# Minibinder mutations against a DUF1579 protein

The target is a DUF1579 domain-containing protein from Microbacterium.

Target sequence: MAPDQRYASLLGDWSGDEELFATAWTAAGSARGALTVEPGPDGILLDYVEMQDAGHLIAHGVVCAAGFWWFDSYGFVPETPGTAVWEGDELVLDRRSARGRTIMRLRRDGERLAIELDTAAPPDAEPAPLMRGTYTRQGG

Starting binder, the first parent sequence: MERRREELFNEYAPIVERLMEVIVEFARRNVGPRTAGILERMEALLRELRRRPTYEIWEEFRAAFAAFLLAR

Predicted structure:
């Protein structure tokens, strides 16, 4: 299956400020994010760093024919893939586990990249906002 | 652009090592005949990263892991 041409709109090195929303597990606040999006064999590879005073999260994601796989530096090991679906020009990356569900949305808006995370715990609860960010391309 | 990626990698290299360990643990749980060689390469890249952490090793590891997922 040929890769979706819309992935090209997301490629690059991105960074920006993030608004963090209060959840059952986390406090509201702010952070700085960095996201690298590169071509994979039939999708994309994602490298994500979220930087805040309490600490850093580093994660790696793979979108390919085998699904959406996401790994973080805290040691979560997924058992099943998430999904990657285009809703218009917005890429929706949806992953679930027994612990919860996280939905990441990526949308190019001109020279900016909009990034939104919603979360639910338990996974079948109504998702609520976790993070909203508007990133700009780095290196230019 | 490559300079920024290398700078971020250098700042967080010990955390990247831990991320690679998590990914190798996943791969070990899911390895089969089609992926055994790829896992061996991923493990070699992790050992090399521990000796001399460089962004190029991380790039190679990511490519190997994508191949692992597709070959399963």
């Amino acid at each position: 299956m040929a890769p979706d041409q819309r992935y090209a709109s997301l490629l690059g090195d991105w960074s920006g400020d993030e608004e963090l929303f209060a959840t059952a597990w986390t406090a509201a606040g702010s952070a700085r994010g960095a996201l690298t999006v590169e071509p994979g064999p039939d999708g994309i590879l994602l490298d994500y760093v979220e930087m805040q005073d309490a600490g850093h999260l580093i994660a790696h994601g793979v979108v390919c024919a085998a699904g959406f796989w996401w790994f973080d530096s805290y040691g979560f090991v997924p058992e099943t893939p998430g999904t990657a679906v285009w809703e218009g020009d917005e890429l929706v990356l949806d992953r679930r586990s027994a612990r919860g569900r996280t939905i990441m949305r990526l949308r190019r808006d001109g020279e900016r990249l909009a990034i939104e995370l919603d979360t639910a715990a338990p996974p079948d609860a109504e998702p609520a906002p976790l993070m909203r960010g508007t990133y700009t391309r780095q290196g230019g | 652009m490559e300079r920024r990626r290398e700078e971020l990698f250098n700042e967080y290299a010990p955390i990247v090592e831990r991320l690679m360990e998590v990914i190798v643990e996943f791969a070990r749980r899911n390895v089969g005949p089609r992926t055994a060689g790829i896992l061996e390469r991923m493990e070699a890249l992790l050992r090399e990263l521990r000796r001399r952490p460089t962004y190029e090793i991380w790039e190679e590891f990511r490519a190997a892991f994508a191949a692992f997922l597709l070959a399963r």

Every structure and outcome here is a model's prediction rather than an experimental result.

## F to S at position 26, L to F at position 69

Problem: Is the binder predicted to bind better with S26 and F69?

Solution: No, far worse. In the parent sequence, F26 meets target W69, F71 and V77, while L69 touches target V62 and W69. The mutant cannot be placed reliably, perhaps because this hydrophobic cluster is disrupted.

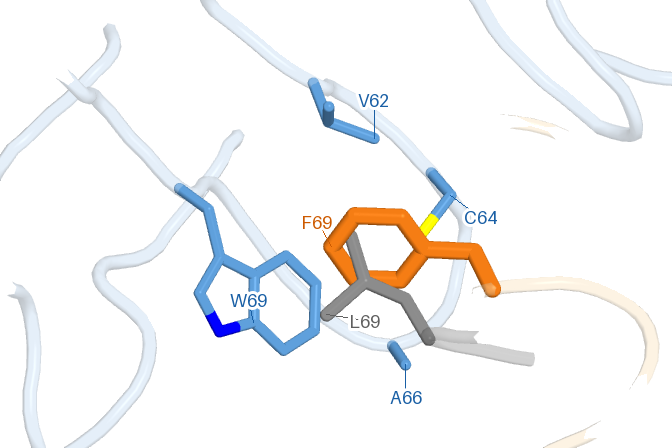
L to F at position 69 beside target V62 and W69, with the old side chain gray, the new orange and target residues blue. In every panel, a dashed line is a polar contact in that particular model; only those that persist from model to model count as bonds in the text.

## I to Q at position 15, V to I at position 22

Problem: With Q15 and I22, does predicted binding drop?

Solution: No, it climbs, and both mutations carry forward. Q15 keeps the contact with target I58. The larger I22 touches target S73 as well as G75, which may help, though neither mutation is tested alone.

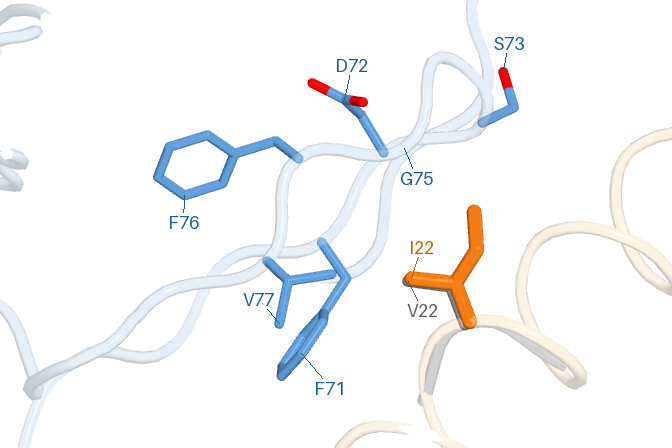
V to I at position 22, near target S73 and G75.

## L to D at positions 69 and 70

Problem: What is expected of D69 and D70 relative to the parent sequence?

Solution: Binding is likely much impaired. Binder L69 covers target V62 and W69, and L70 covers target P41, D42, C64 and A65. No dependable pose emerges with aspartates, whose charges probably suit this largely nonpolar patch poorly.

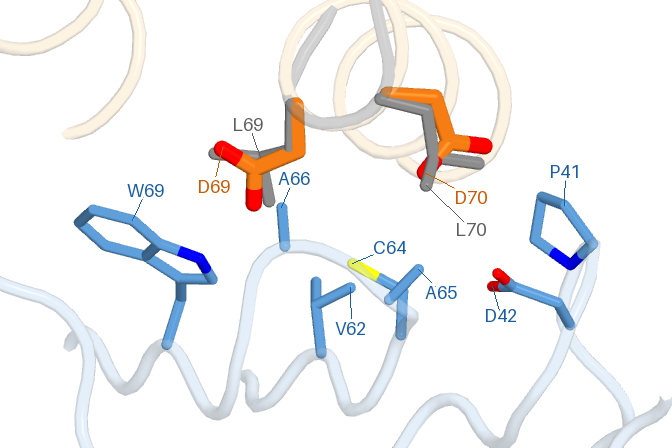
L to D at positions 69 and 70, overlaid on the parent's pose near target P41, V62 and W69.

## M to S at position 1, Y to N at position 12

Problem: Do S1 and N12 improve predicted binding?

Solution: Yes, and this mutant becomes the parent sequence. Position 1 trades packing against target D13 for a backbone hydrogen bond to it, and touches target G140. N12 gives up tyrosine's contacts with target V49 and M51, keeps I58 and hydrogen bonds to H56. These polar contacts may outweigh the lost bulk.

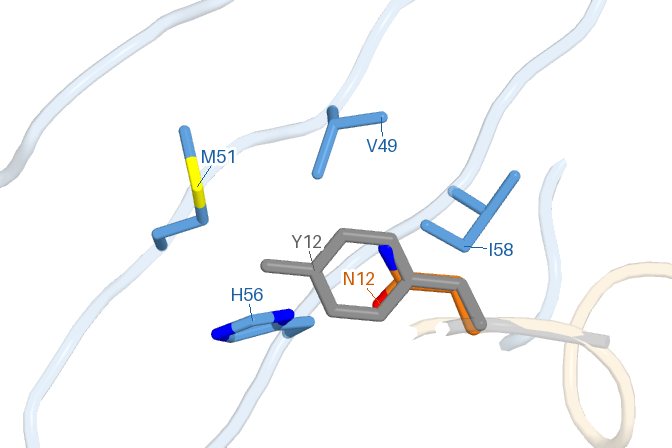
Y to N at position 12, near target H56 and I58.

## L to F at position 19, I to T at position 22, L to M at position 69

Problem: Does modelled binding drop with F19, T22 and M69?

Solution: Yes, sharply, leaving the pose uncertain. Binder L19 nestles among target I58, A59, H60, F71 and D72, where phenylalanine may not fit. I22 only grazes the target, but replacing it or the well-packed L69 could also contribute.

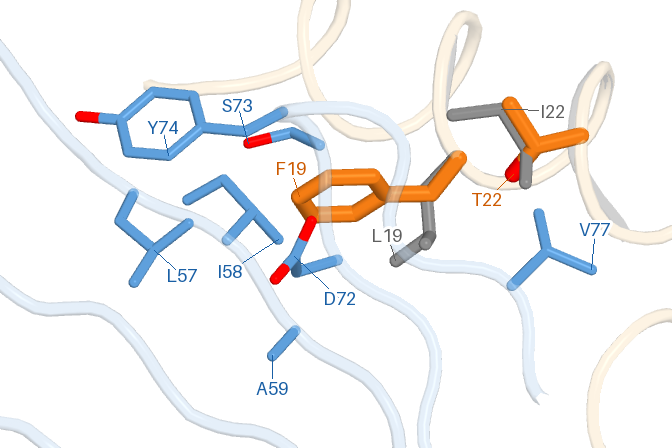
L to F at position 19 and I to T at position 22, overlaid on the parent's pose near target I58 and S73.

## I to V at position 23, F to H at position 26

Problem: How should V23 and H26 compare with the parent sequence?

Solution: Binding is likely far weaker. Both positions still touch target F71, but H26 loses target W69 and V77. A smaller, more polar ring seems a poor cover for this patch.

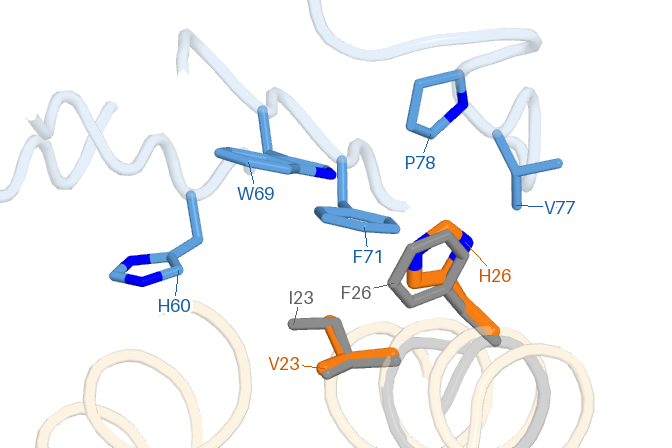
I to V at position 23 and F to H at position 26, near target W69 and F71.

## V to R at position 16, R to H at position 62

Problem: Is binding predicted to improve with R16 and H62?

Solution: No, it is far worse. Position 16, previously just brushing target I58, gains a salt bridge to target D47. However, H62 loses arginine's bridges to target E38 and D47, and the new pairing apparently cannot compensate.

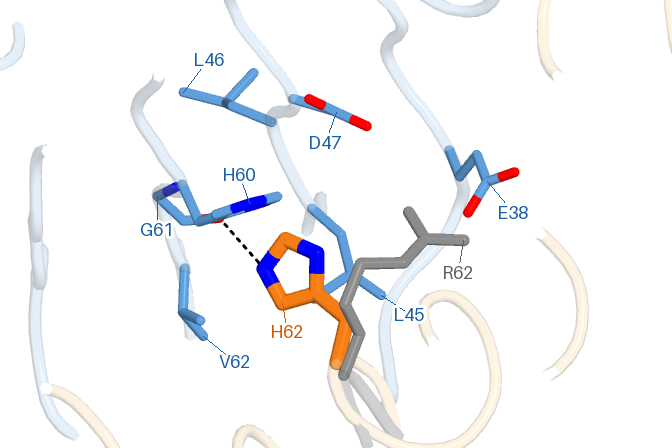
R to H at position 62, near target E38, D47 and H60.

## R to M at position 4, L to W at position 19

Problem: Does computed binding fall with M4 and W19?

Solution: Yes, steeply, and no convincing pose remains. Binder R4 touches only target Q138, whereas L19 is closely surrounded, so tryptophan's bulk is the likelier cause.

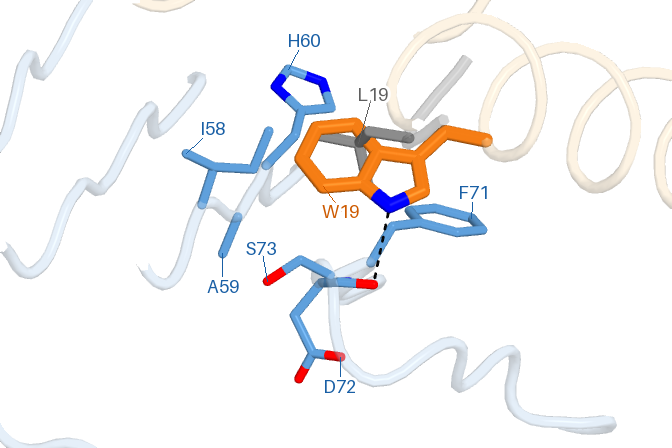
L to W at position 19, near target I58 and F71.

## Q to E at position 15, R to K at position 62

Problem: What is the expected outcome with E15 and K62?

Solution: Binding is likely comparable, so the parent sequence stays. E15 still touches target I58, and lysine's positive charge preserves the bridges to target E38 and D47, although binder W58 loses contact with the latter.

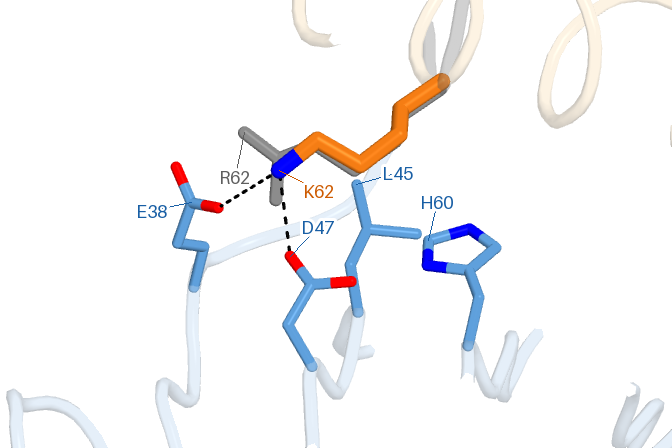
R to K at position 62, near target E38 and D47.

## R to T at position 4, N to S at position 12, F to I at position 26

Problem: Do T4, S12 and I26 strengthen predicted binding?

Solution: No, it is far worse. T4 loses target Q138, S12 loses the hydrogen bond to target H56, and I26 no longer reaches target W69. Any of these losses could matter.

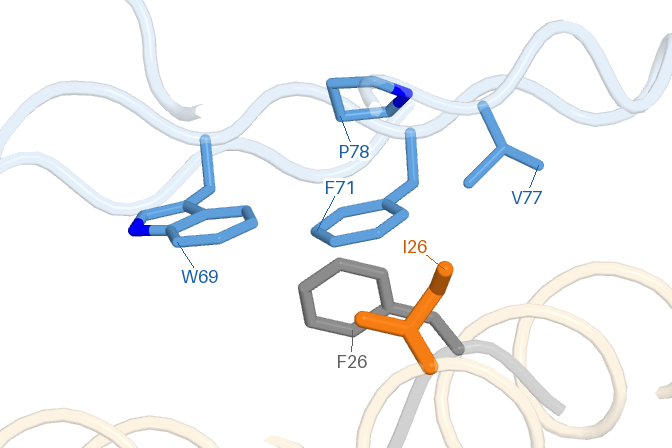
F to I at position 26, near target W69, F71 and V77.

## Q to E at position 15, V to Y at position 16

Problem: Does modelled binding drop with E15 and Y16?

Solution: No, it holds steady, and neither mutation is kept. E15 retains target I58, and Y16 rests against it more fully than valine does, without evident benefit.

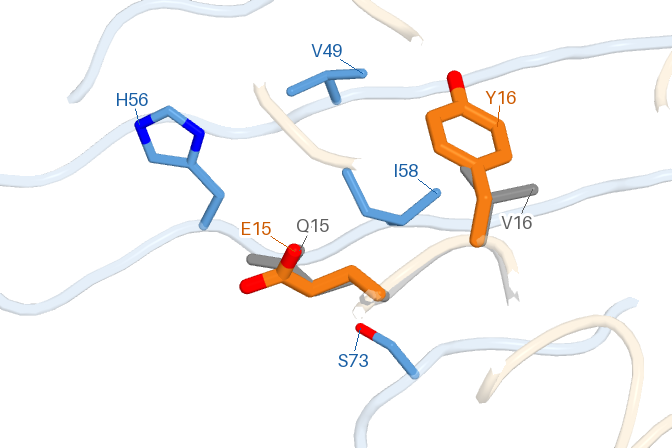
Q to E at position 15 and V to Y at position 16, near target I58.

## F to Y at position 26, L to I at position 70

Problem: How are Y26 and I70 expected to fare?

Solution: Likely on par with the parent sequence, which stays. Y26 preserves phenylalanine's packing and adds a hydrogen bond to target W69. I70 keeps only target P41, so gain and loss may cancel.

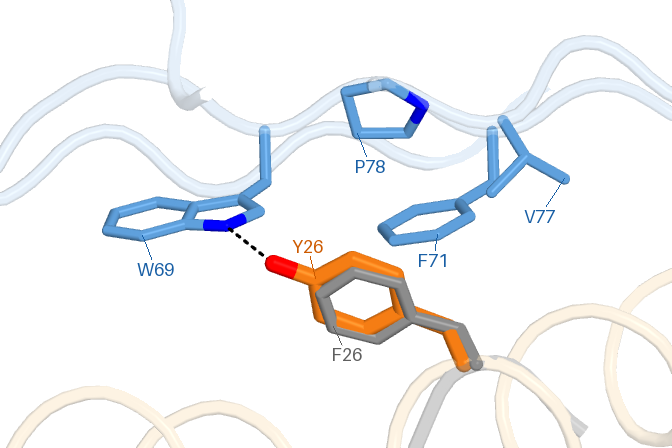
F to Y at position 26, near target W69 and F71.

## L to H at position 19, I to L at position 23

Problem: Is predicted binding better with H19 and L23?

Solution: No, far worse. Both positions keep their target neighbours, so those contacts do not explain it. Burying polar histidine against target I58 and F71 may be costly.

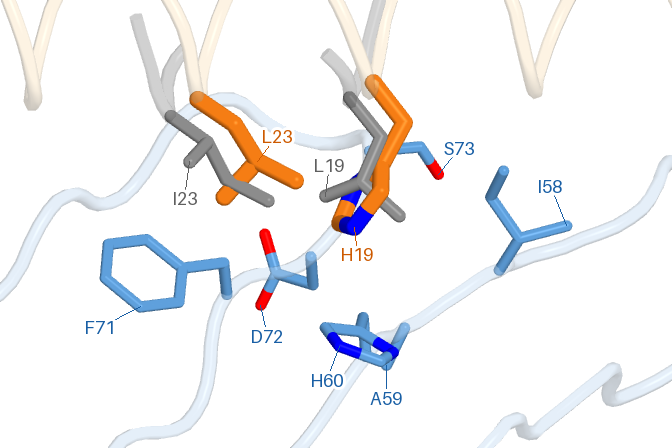
L to H at position 19 and I to L at position 23, near target I58 and F71.

## I to V at position 22, R to K at position 62, A to L at position 66

Problem: Does computed binding drop with V22, K62 and L66?

Solution: No, it climbs, giving a new parent sequence. V22 settles against target G75 and V77, which I22 only skims. K62 bridges to target D47 but loses E38. L66 reaches target L45, whereas alanine touches target P41. Better hydrophobic packing is a plausible reason, though no single mutation can take the credit.

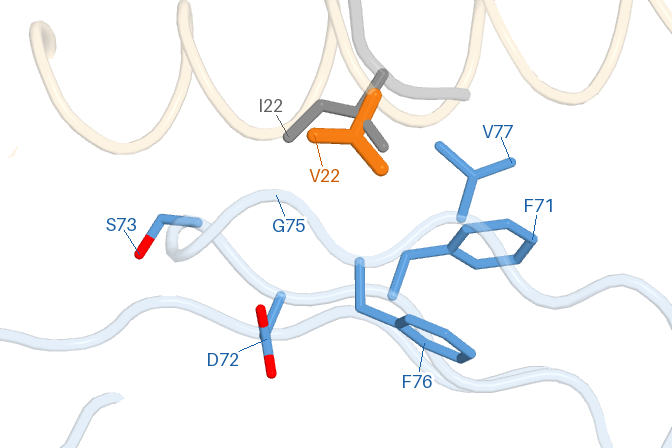
I to V at position 22, near target G75 and V77.

## E to R at position 25, F to V at position 65

Problem: What is the binding forecast for R25 and V65?

Solution: Likely comparable, leaving the parent sequence unchanged. Position 25 touches target V77 with either charge. V65 loses most of phenylalanine's contact with target F71, suggesting that this contact is dispensable here.

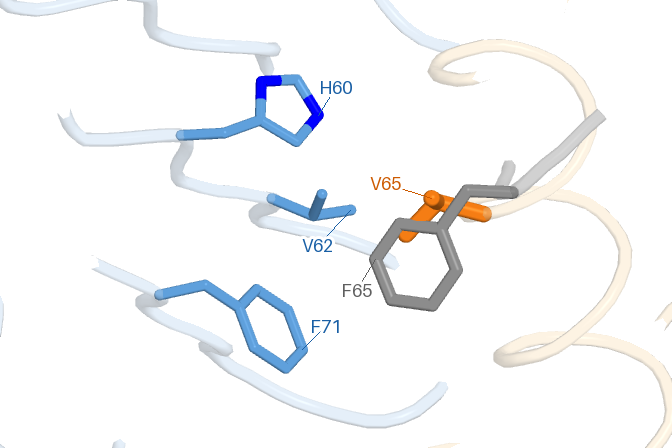
F to V at position 65, near target F71.

## L to V at position 19, R to P at position 29

Problem: Do V19 and P29 improve modelled binding?

Solution: No, it is about the same, and neither is kept. V19 retains target I58, F71 and D72 and swaps A59 for S73, so a smaller aliphatic residue seems acceptable. P29 loses arginine's contact with target V77.

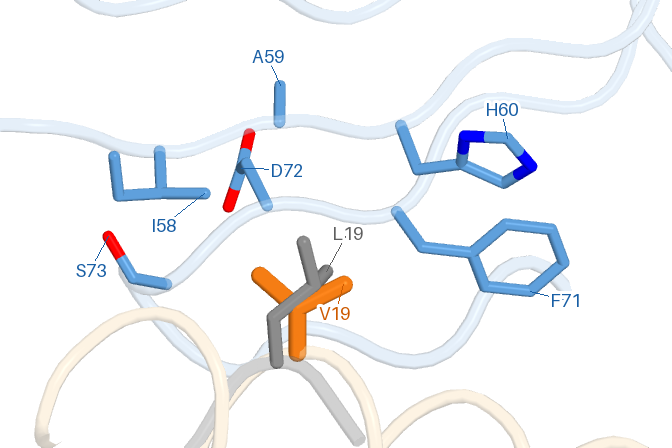
L to V at position 19, near target I58, F71 and S73.

## R to K at positions 5 and 29, L to R at position 69

Problem: Does predicted binding drop with K5, K29 and R69?

Solution: Yes, it drops. K5 preserves the salt bridges to target D13 and E38, while K29 loses target V77. R69 keeps target V62 but loses W69, making charge at this hydrophobic site the main suspect.

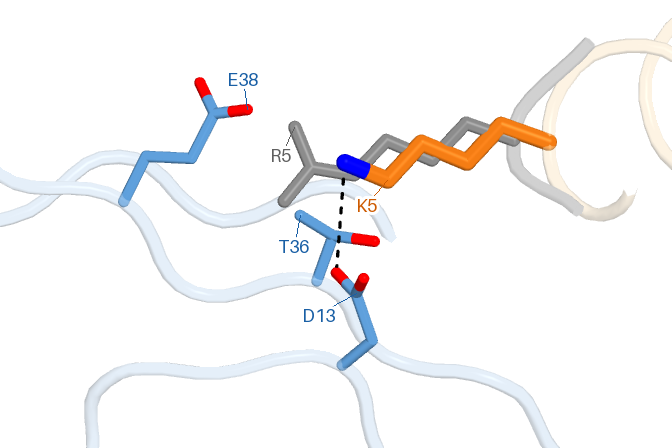
R to K at position 5, near target D13 and E38.

## What this target wants from a binder

The best design overall is: SERRREELFNENAPQVERLMEVIVEFARRNVGPRTAGILERMEALLRELRRRPTYEIWEEFKAAFLAFLLAR

It differs from the start at S1, N12, Q15, K62 and L66, with position 22 back to valine. It is predicted to bind far better, through a confidently modelled interface.

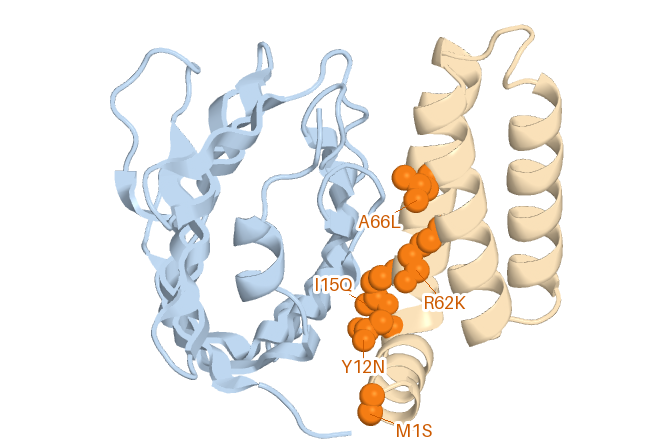
The final complex, with the target pale blue, the binder pale orange and side chains that differ from the start as orange spheres.

The predictions favor a hydrophobic core built from the binder's first and third helices. That means leucine or valine at position 19 against target I58 and F71, phenylalanine or tyrosine at 26 against target W69 and F71, and leucine at 69 against target V62 and W69. Binder V22, I23, L66 and L70 extend this surface.

Around the core, they favor arginine or lysine at position 62 near target D47 and a hydrogen-bonding asparagine at 12 near target H56. A positive residue at 5 complements target D13 and E38. Binder positions 15, 25 and 65 appear more forgiving.

The mutations come in groups, so individual blame is an inference. Still, the predictions argue against aromatic rings at 19; serine, histidine or isoleucine at 26; histidine at 62; and charges at 69 or 70.